# A helical minibinder against a cadherin-like beta sandwich

The target is a cadherin-like beta sandwich domain-containing protein from Actinomycetes, and the sequence used here may be a single domain of it.

Target sequence: MAKPLSIIPRIRGSIVPKNFKTISVTVSAGASTGTATVTAGSLVLGIYPAGNQDQFVDNVAISSTTLTVTLAANATAANQYKVTILEP

Starting binder, 93 residues: SEQREIILEALEPQAKWVLSSKDPKQRQRAARLFKQMIKTLAKILEDFEEDEEDEEFRALIRAIKEMARALRSGKLSGADIAAAFYYNFVVNQ

In silico complex, binder last:
């Protein structure tokens, strides 16, 4: 993780809270990844279950405009997550 | 403040996931993700505590920085930090 925090503007007296966003990601039954489209330059802050979950989350990463949730094993049924991101 | 509420809305469900996980492997993974969130937030908020007028938001910023420091020291686990956050900012409001 090279320099994720240096790109966030420093605004006197506050951060930029409307840049926080929660998105939904579904990992389909039989798959081990699910994706969502995000703004380039977004940072992953966290992830939590928002419905069915039958596998552990292994990783959440963003490449360009694609956010990918990776599970430790293939989902048995569709798994549903919320991912918190910070947009530039 | 609006900023405080946005951050709490992001932190609370992830801390709750750590605390509600009964499977030790699931709990460990959830705790690792919570730990990463705290460290990232502490970095983002590094310069804002001194200038923040909202006392409640300033207290949250300080708490996040303290949690990150405790994690760096290695004396507390991610699960310990999730419990401390939950008690101080969700239960004890």
């Amino acid at each position: 993780m090279a320099k994720p925090l240096s790109i966030i503007p420093r605004i006197r007296g506050s951060i930029v809270p409307k840049n926080f966003k929660t998105i939904s990601v579904t990992v389909s039954a039989g798959a081990s990844t699910g994706t969502a489209t995000v703004t380039a330059g977004s940072l992953v802050l966290g992830i939590y279950p928002a419905g069915n979950q039958d596998q552990f989350v292994d990783n959440v990463a963003i490449s360009s405009t694609t956010l990918t949730v990776t599970l430790a094993a293939n989902a048995t049924a569709a798994n549903q997550y919320k991912v918190t991101i910070l947009e530039p | 403040s609006e900023q405080r509420e946005i951050i709490l809305e992001a932190l609370e469900p992830q801390a709750k996931w750590v605390l509600s996980s009964k499977d030790p492997k699931q709990r460990q993974r959830a705790a690792r993700l919570f730990k990463q969130m705290i460290k990232t937030l502490a970095k983002i908020l590094e310069d804002f505590e001194e200038d923040e007028e909202d006392e409640e938001f300033r207290a949250l910023i300080r708490a996040i920085k303290e949690m990150a420091r405790a994690l760096r020291s290695g004396k507390l686990s991610g699960a310990d930090i999730a419990a401390a956050f939950y008690y101080n900012f969700v239960v004890n409001q």

The site spans strands bearing target F20, L45 to P49, T84 and L86, together with loops bearing R10, I15, F56 and V57. The starting binder meets this largely nonpolar surface mainly through its first two helices. All structures and changes in binding described here come from computation, with none measured by experiment.

## 1. I6L, K25E, Q26V and F48L

Carrying I6L, K25E, Q26V and F48L, the binder is predicted to attach less firmly than the starting design, which remains the running best. Originally, binder I6 rests on target P17 and F20, binder K25 and Q26 on target F56, and binder F48 on target R10 and I15. The variant cannot be placed reliably, and no single replacement can be blamed.

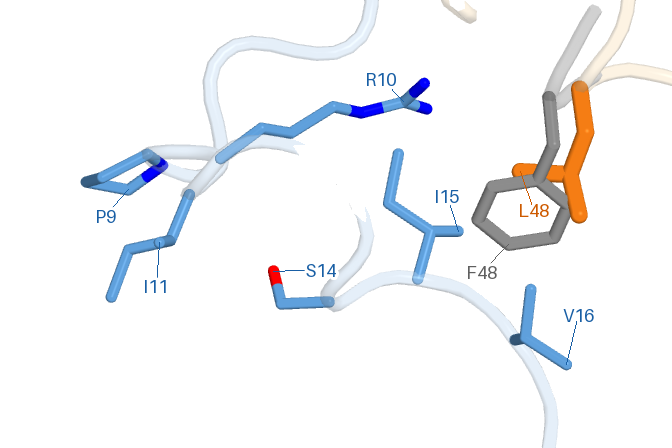
Binder F48L near target R10, I15 and V16, with the old side chain gray, the new one orange and target residues blue. Here and below, any dashes link polar atoms that lie close in one sampled model; the discussion ignores those that don't recur across predictions.

## 2. Q36R

The Q36R variant is predicted to perform better than the running best. Binder Q36, in helix 2, has no lasting partner, whereas arginine forms hydrogen bonds to target N59 and the backbone of target V60. Its length and hydrogen-donating guanidinium group probably let it engage acceptors that glutamine misses. Q36R is carried forward.

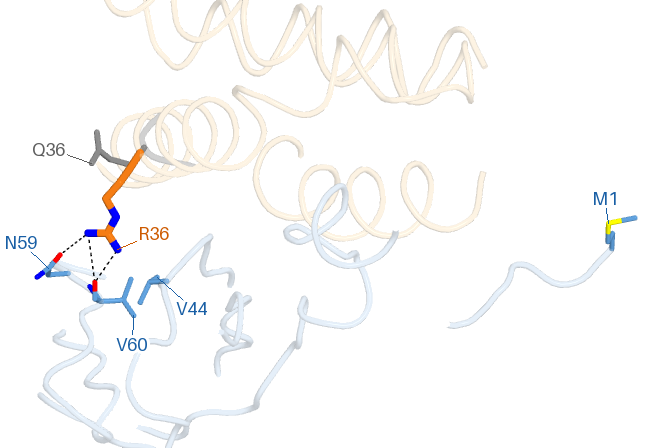
Binder Q36R beside target V44, N59 and V60.

## 3. I7E

In the I7E variant, the computed interaction is greatly weakened. Binder I7, in helix 1, lies against target F20, and with glutamate no dependable arrangement of the complex emerges. A likely cause is the cost of stripping water from a carboxylate beside an aromatic ring that offers no compensating charge.

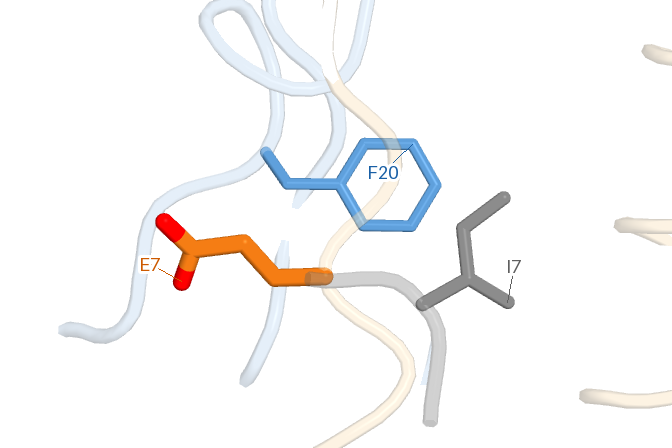
Binder I7E beside target F20.

## 4. T40Y

Carrying T40Y, the binder is expected to attach far less firmly. Binder T40 sits in helix 2 against target L45. The variant's position is uncertain, so the explanation is tentative: a space suited to compact threonine may not accommodate a phenol ring.

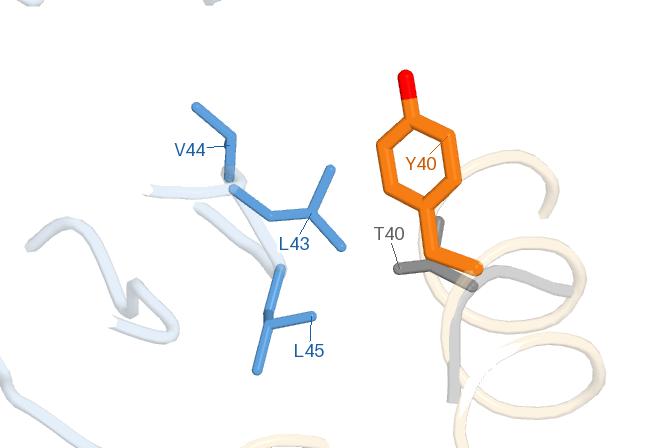
Binder T40Y with target L43, V44 and L45.

## 5. Q26V, R29W, L33I and M37I

The variant with Q26V, R29W, L33I and M37I is predicted to perform far worse than the running best. Beforehand, binder Q26 hydrogen-bonds to target Q53, binder R29 pairs with target D58, and both touch target F56. Binder L33 and M37 cover target V57 and L45, respectively. No trustworthy complex results. Lost polar bonds and the addition of three beta-branched residues to helix 2 could both contribute.

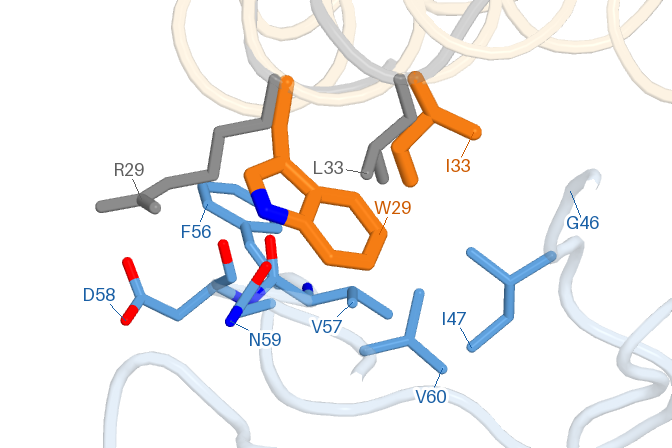
Binder R29W and L33I near target I47, F56, V57 and D58.

## 6. L33T

In the L33T variant, the modelled interaction is much weaker. Binder L33 makes a nonpolar contact with target V57, and the variant has no well-defined placement. Threonine is shorter, more polar and less suited to a helix, so it plausibly covers the valine poorly or unsettles helix 2.

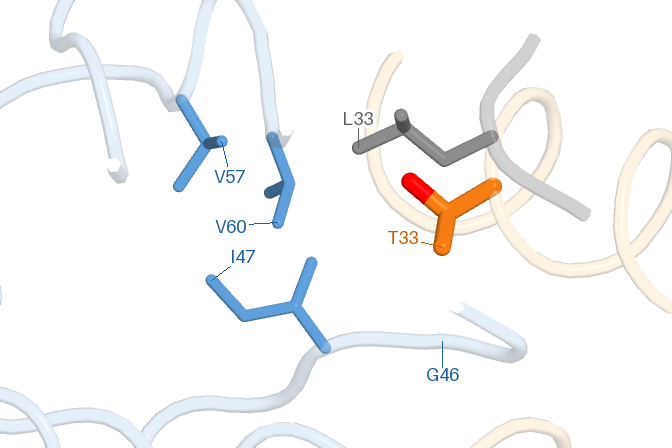
Binder L33T with target I47, V57 and V60.

## 7. T40E

Carrying T40E, the binder is predicted to hold the target less firmly. Threonine rests against target L45, but glutamate only grazes it, and a new contact between binder L33 and target I47 does not make up the difference. Together with T40Y, this suggests a preference for a compact, uncharged side chain.

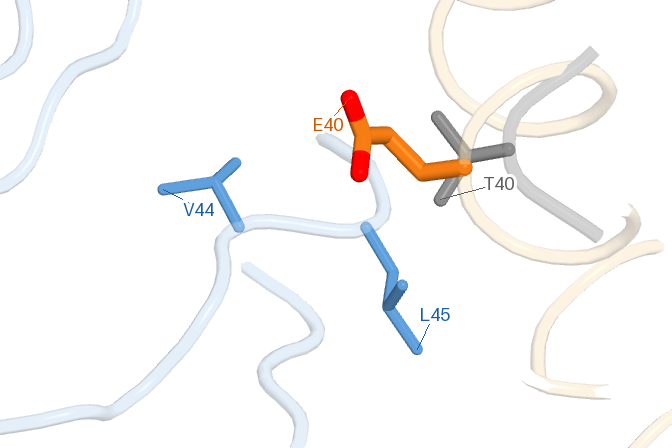
Binder T40E beside target V44 and L45.

## 8. M37N

The M37N variant performs worse in prediction than the running best. Like methionine, asparagine touches target L45 from helix 2, and it adds a hydrogen bond to that residue's backbone, as does binder Q14. These polar gains apparently count for less than the long, flexible nonpolar surface of methionine.

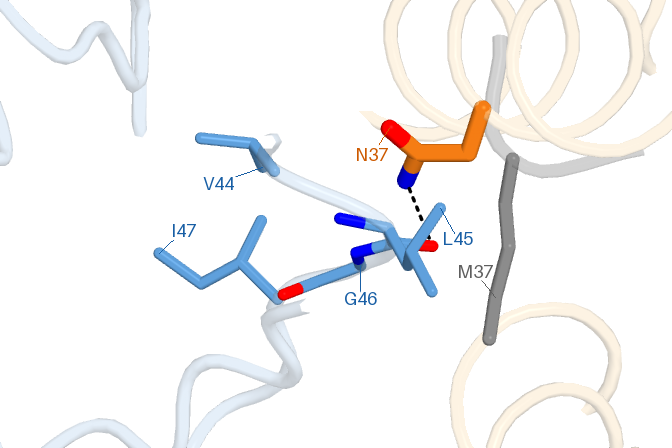
Binder M37N along target V44 to I47.

## 9. F48I

In the F48I variant, the predicted interaction is preserved. Binder F48, late in helix 2, leans on target I15, while isoleucine finds no persistent partner. That aromatic contact therefore seems dispensable in this design. With no clear gain, the running best keeps phenylalanine.

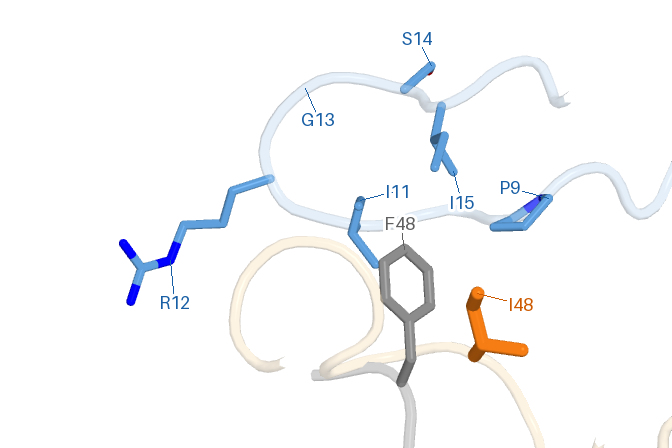
Binder F48I near target I11, S14 and I15.

## 10. Q26E, R36E, F48Y and D51G

Carrying Q26E, R36E, F48Y and D51G, the binder is expected to attach much less firmly. In the running best, binder Q26 meets target Q53 and F56, binder R36 bonds to target N59 and V60, and binder F48 touches target I15. Binder D51 has no regular partner. The new geometry is unresolved. Glutamate cannot donate arginine's hydrogen bonds, but that is only one possible cause among these changes.

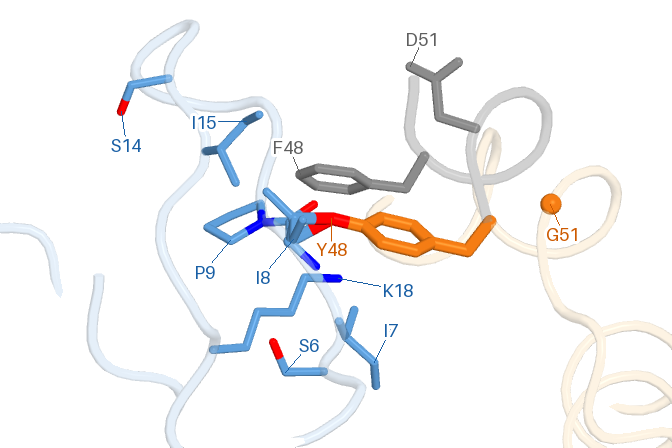
Binder F48Y and D51G near target I8, P9, S14 and I15.

## 11. A10S, P13G, D47E and D51Y

The variant with A10S, P13G, D47E and D51Y is predicted to outperform the running best. In helix 1, serine hydrogen-bonds to target T84, which alanine only brushes, while glycine gives up most of proline's contact with target Y48. In helix 2, position 47 remains unengaged, and the new tyrosine lies on target I15.

The binder also shifts. Its Q3 gains contacts with target K18 and F20, while its Q14 and Q26 lose hydrogen bonds to the target I47 backbone and target Q53, respectively. A hydroxyl suits threonine and a ring suits isoleucine, but neither effect is isolated. All four replacements are carried forward.

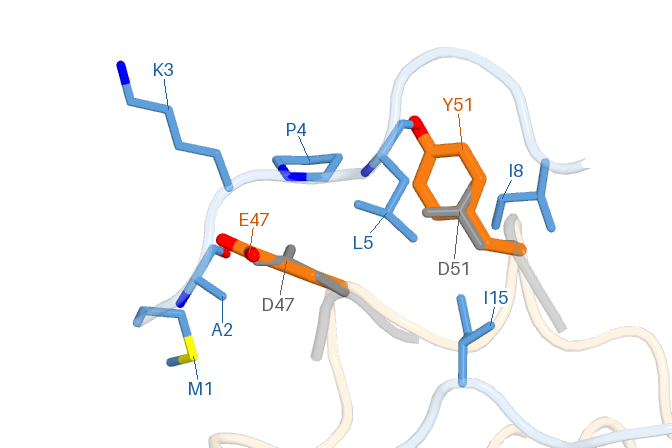
Binder D51Y and D47E near target P4, L5, I8 and I15.

## 12. S1G

In the S1G variant, the computed interaction is essentially unchanged. Neither residue at the binder's amino terminus engages the target steadily. A contact between binder E53 and target R10 disappears without evident cost, and the replacement is not kept.

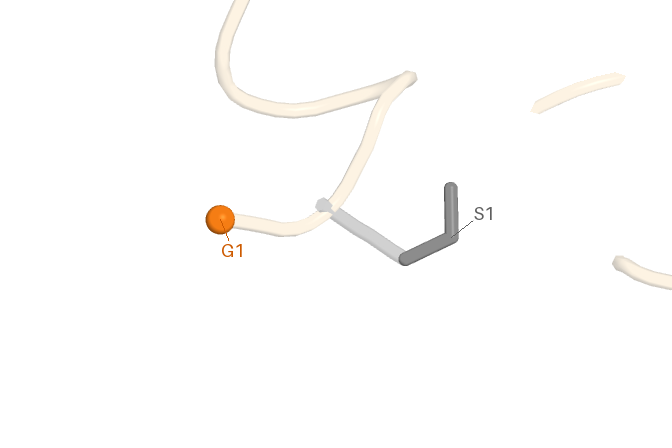
Binder S1G, with no target residue near enough to be drawn.

## 13. I6M, E9I, Q14V and E53I

Carrying I6M, E9I, Q14V and E53I, the binder is predicted to attach far less firmly. Before the change, binder I6 touches target F20 and K21, binder E9 skims target Y48, and binder Q14 lies along target G46 to Y48. Binder E53, in a loop, meets target R10. Without a credible model of the new complex the cause stays open, but adding nonpolar side chains evidently does not guarantee a gain.

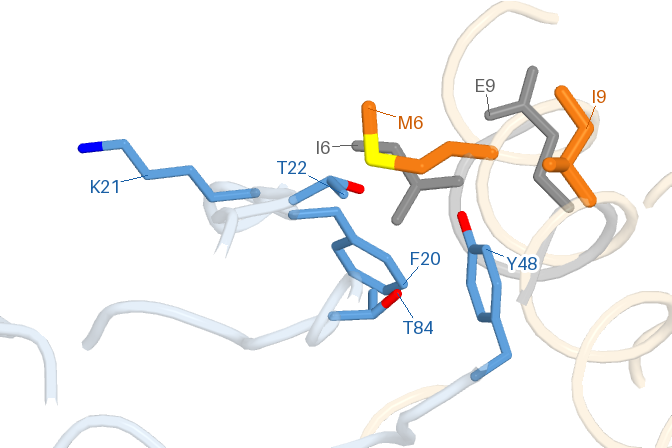
Binder I6M and E9I with target F20, K21, Y48 and T84.

## 14. L45I

The binder's L45I variant is computed to perform on par with the running best. This helix 2 leucine only brushes target V16 and F20, and isoleucine makes no steady contact. Gains elsewhere, including a salt bridge from binder R29 to target D58, come with losses such as binder Q14's contact with target Y48. Leucine stays.

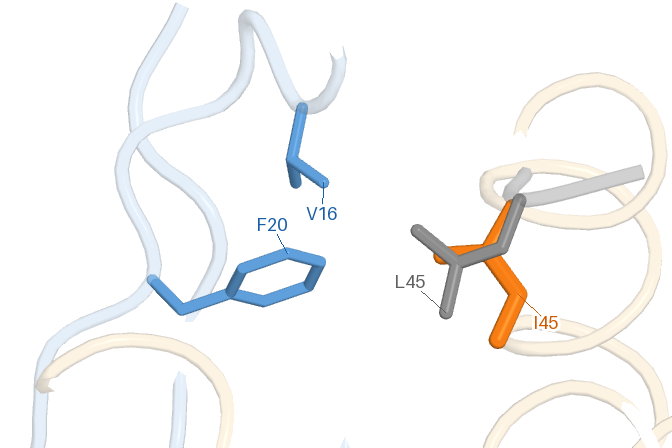
Binder L45I near target V16 and F20.

## 15. E9Y, S10G, R29Q and Y51G

With E9Y, S10G, R29Q and Y51G, the predicted interaction is preserved. Binder position 9 still only skims target Y48. The glycines remove the hydrogen bond to target T84 and the contact with target I15. Binder Q29 bonds to the backbone of target V57, which arginine scarcely reaches, and binder M37 gains target T84. Either these gains offset the losses, or binder S10 and Y51 matter less than their contacts suggest. The running best stands.

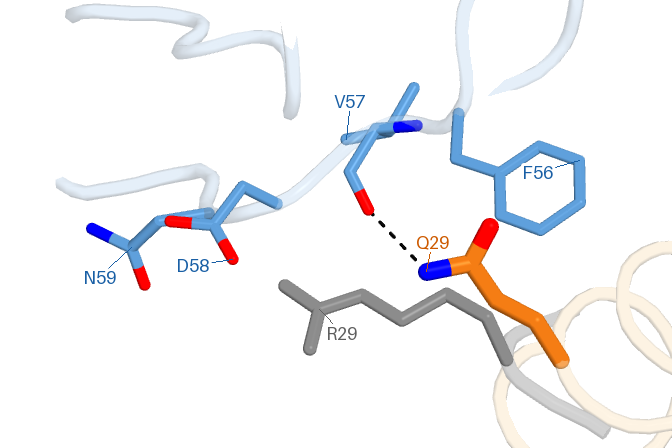
Binder R29Q beside target F56, V57 and D58.

## 16. E9L

Carrying E9L, the binder is expected to attach about as firmly as before. Glutamate and leucine alike make only glancing contact with target Y48. This helix 1 position appears too peripheral for the loss of charge to matter, and glutamate is retained.

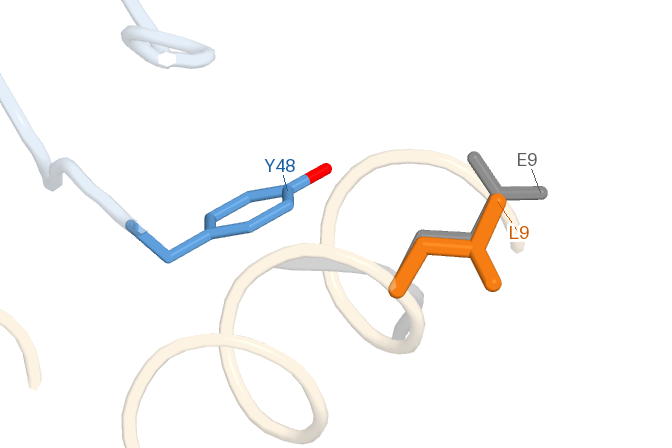
Binder E9L near target Y48.

## 17. Q14I

The Q14I variant is predicted to perform far better than the running best. Glutamine lies along target G46, I47 and Y48, whereas isoleucine keeps only the contact with Y48. Binder M37 also reaches target T84.

Glutamine makes no steady hydrogen bond to the target in this background, so exchanging its amide for hydrocarbon may remove a poorly satisfied polar group beside the aromatic ring. The similar Q14V belongs to the much weaker variant 13, where the other replacements or valine's smaller size may explain the difference. Q14I is carried forward.

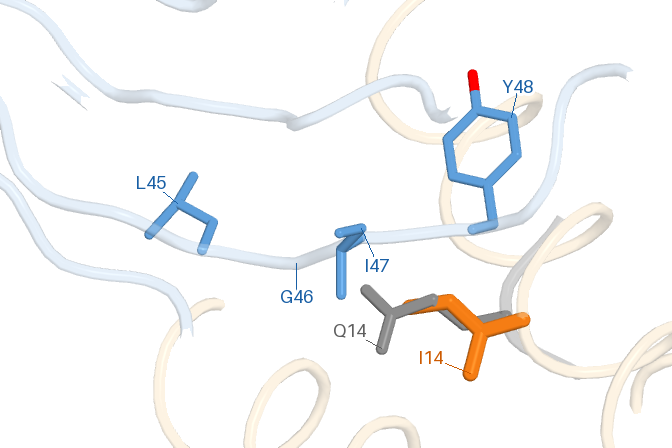
Binder Q14I along target L45 to Y48.

## 18. M37N

In the M37N variant, now made alongside binder I14, the modelled interaction is greatly weakened. Methionine spans target L45 and T84, while asparagine hardly reaches target L45 and G46 and lacks the backbone bond seen in variant 8. Binder L45 also loses target F20. Both tests point to a need for nonpolar reach at position 37.

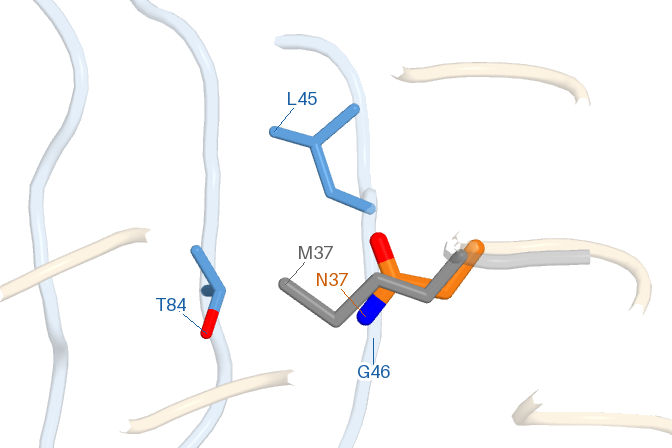
Binder M37N with target L45, G46 and T84.

## 19. Q3F, I44V, L45F and F48V

Carrying Q3F, I44V, L45F and F48V, the binder is predicted to attach less firmly. Binder Q3 hydrogen-bonds to the backbone of target K18 and F20, which phenylalanine cannot do, although it touches target I7, N19 and F20. Binder positions 44 and 45 keep target L86 and F20, respectively, while position 48 moves from target I15, V16 and P17 to target I7 and P9. The whole binder shifts, parting its D23 from target F56 and its M37 from target T84. Any of these changes may contribute, and none is kept.

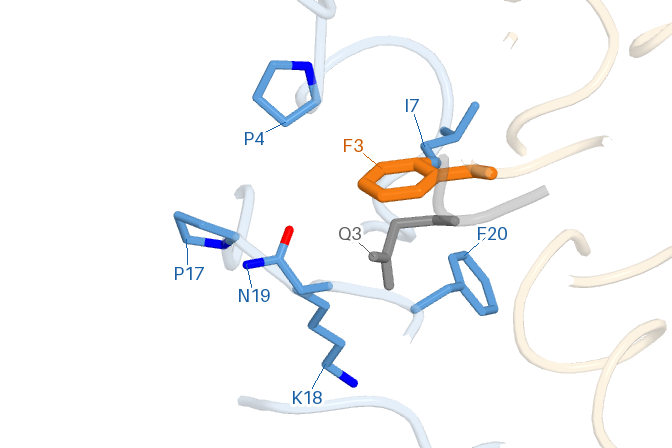
Binder Q3F near target I7, K18, N19 and F20.

## The final design

The best design overall is variant 17, which carries A10S, P13G, Q14I, Q36R, D47E and D51Y. It is predicted to bind far better than the start, and its interface is modelled with confidence.

Final sequence: SEQREIILESLEGIAKWVLSSKDPKQRQRAARLFKRMIKTLAKILEEFEEYEEDEEFRALIRAIKEMARALRSGKLSGADIAAAFYYNFVVNQ

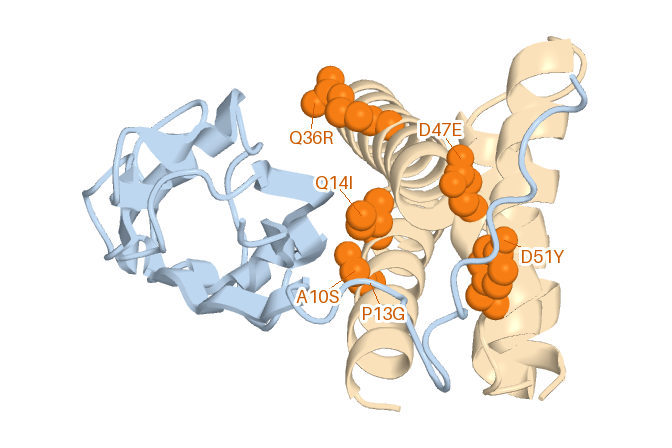
The final complex, with the target pale blue, the binder pale orange and side chains that differ from the start as orange spheres.

## What the target wants from a binder

The predictions favor a nonpolar center: binder I7 against target F20, binder I14 against target Y48, and binder M37 across target L45 and T84. Single replacements support each of these. They also favor leucine at binder position 33, arginine at 36 and compact threonine at 40, although these were tested in earlier backgrounds and make no steady contact in the final model. Binder W17 lies among target I47, Y48, P49, V57 and Y81 and looks important, but is never varied.

Around this center, the favored design uses binder Q3 and R29 to bond to the target backbone, binder S10 to bond to target T84, and binder Y51 to cover target I15. Their individual value is unproven. Binder positions 1, 9, 45 and 48 tolerate the single replacements tried.

The predictions argue against a carboxylate at binder position 7 or 40, a bulky ring at 40, and short polar side chains at 33 or 37. At the center of this site, they favor well-fitted nonpolar contact even over an added hydrogen bond.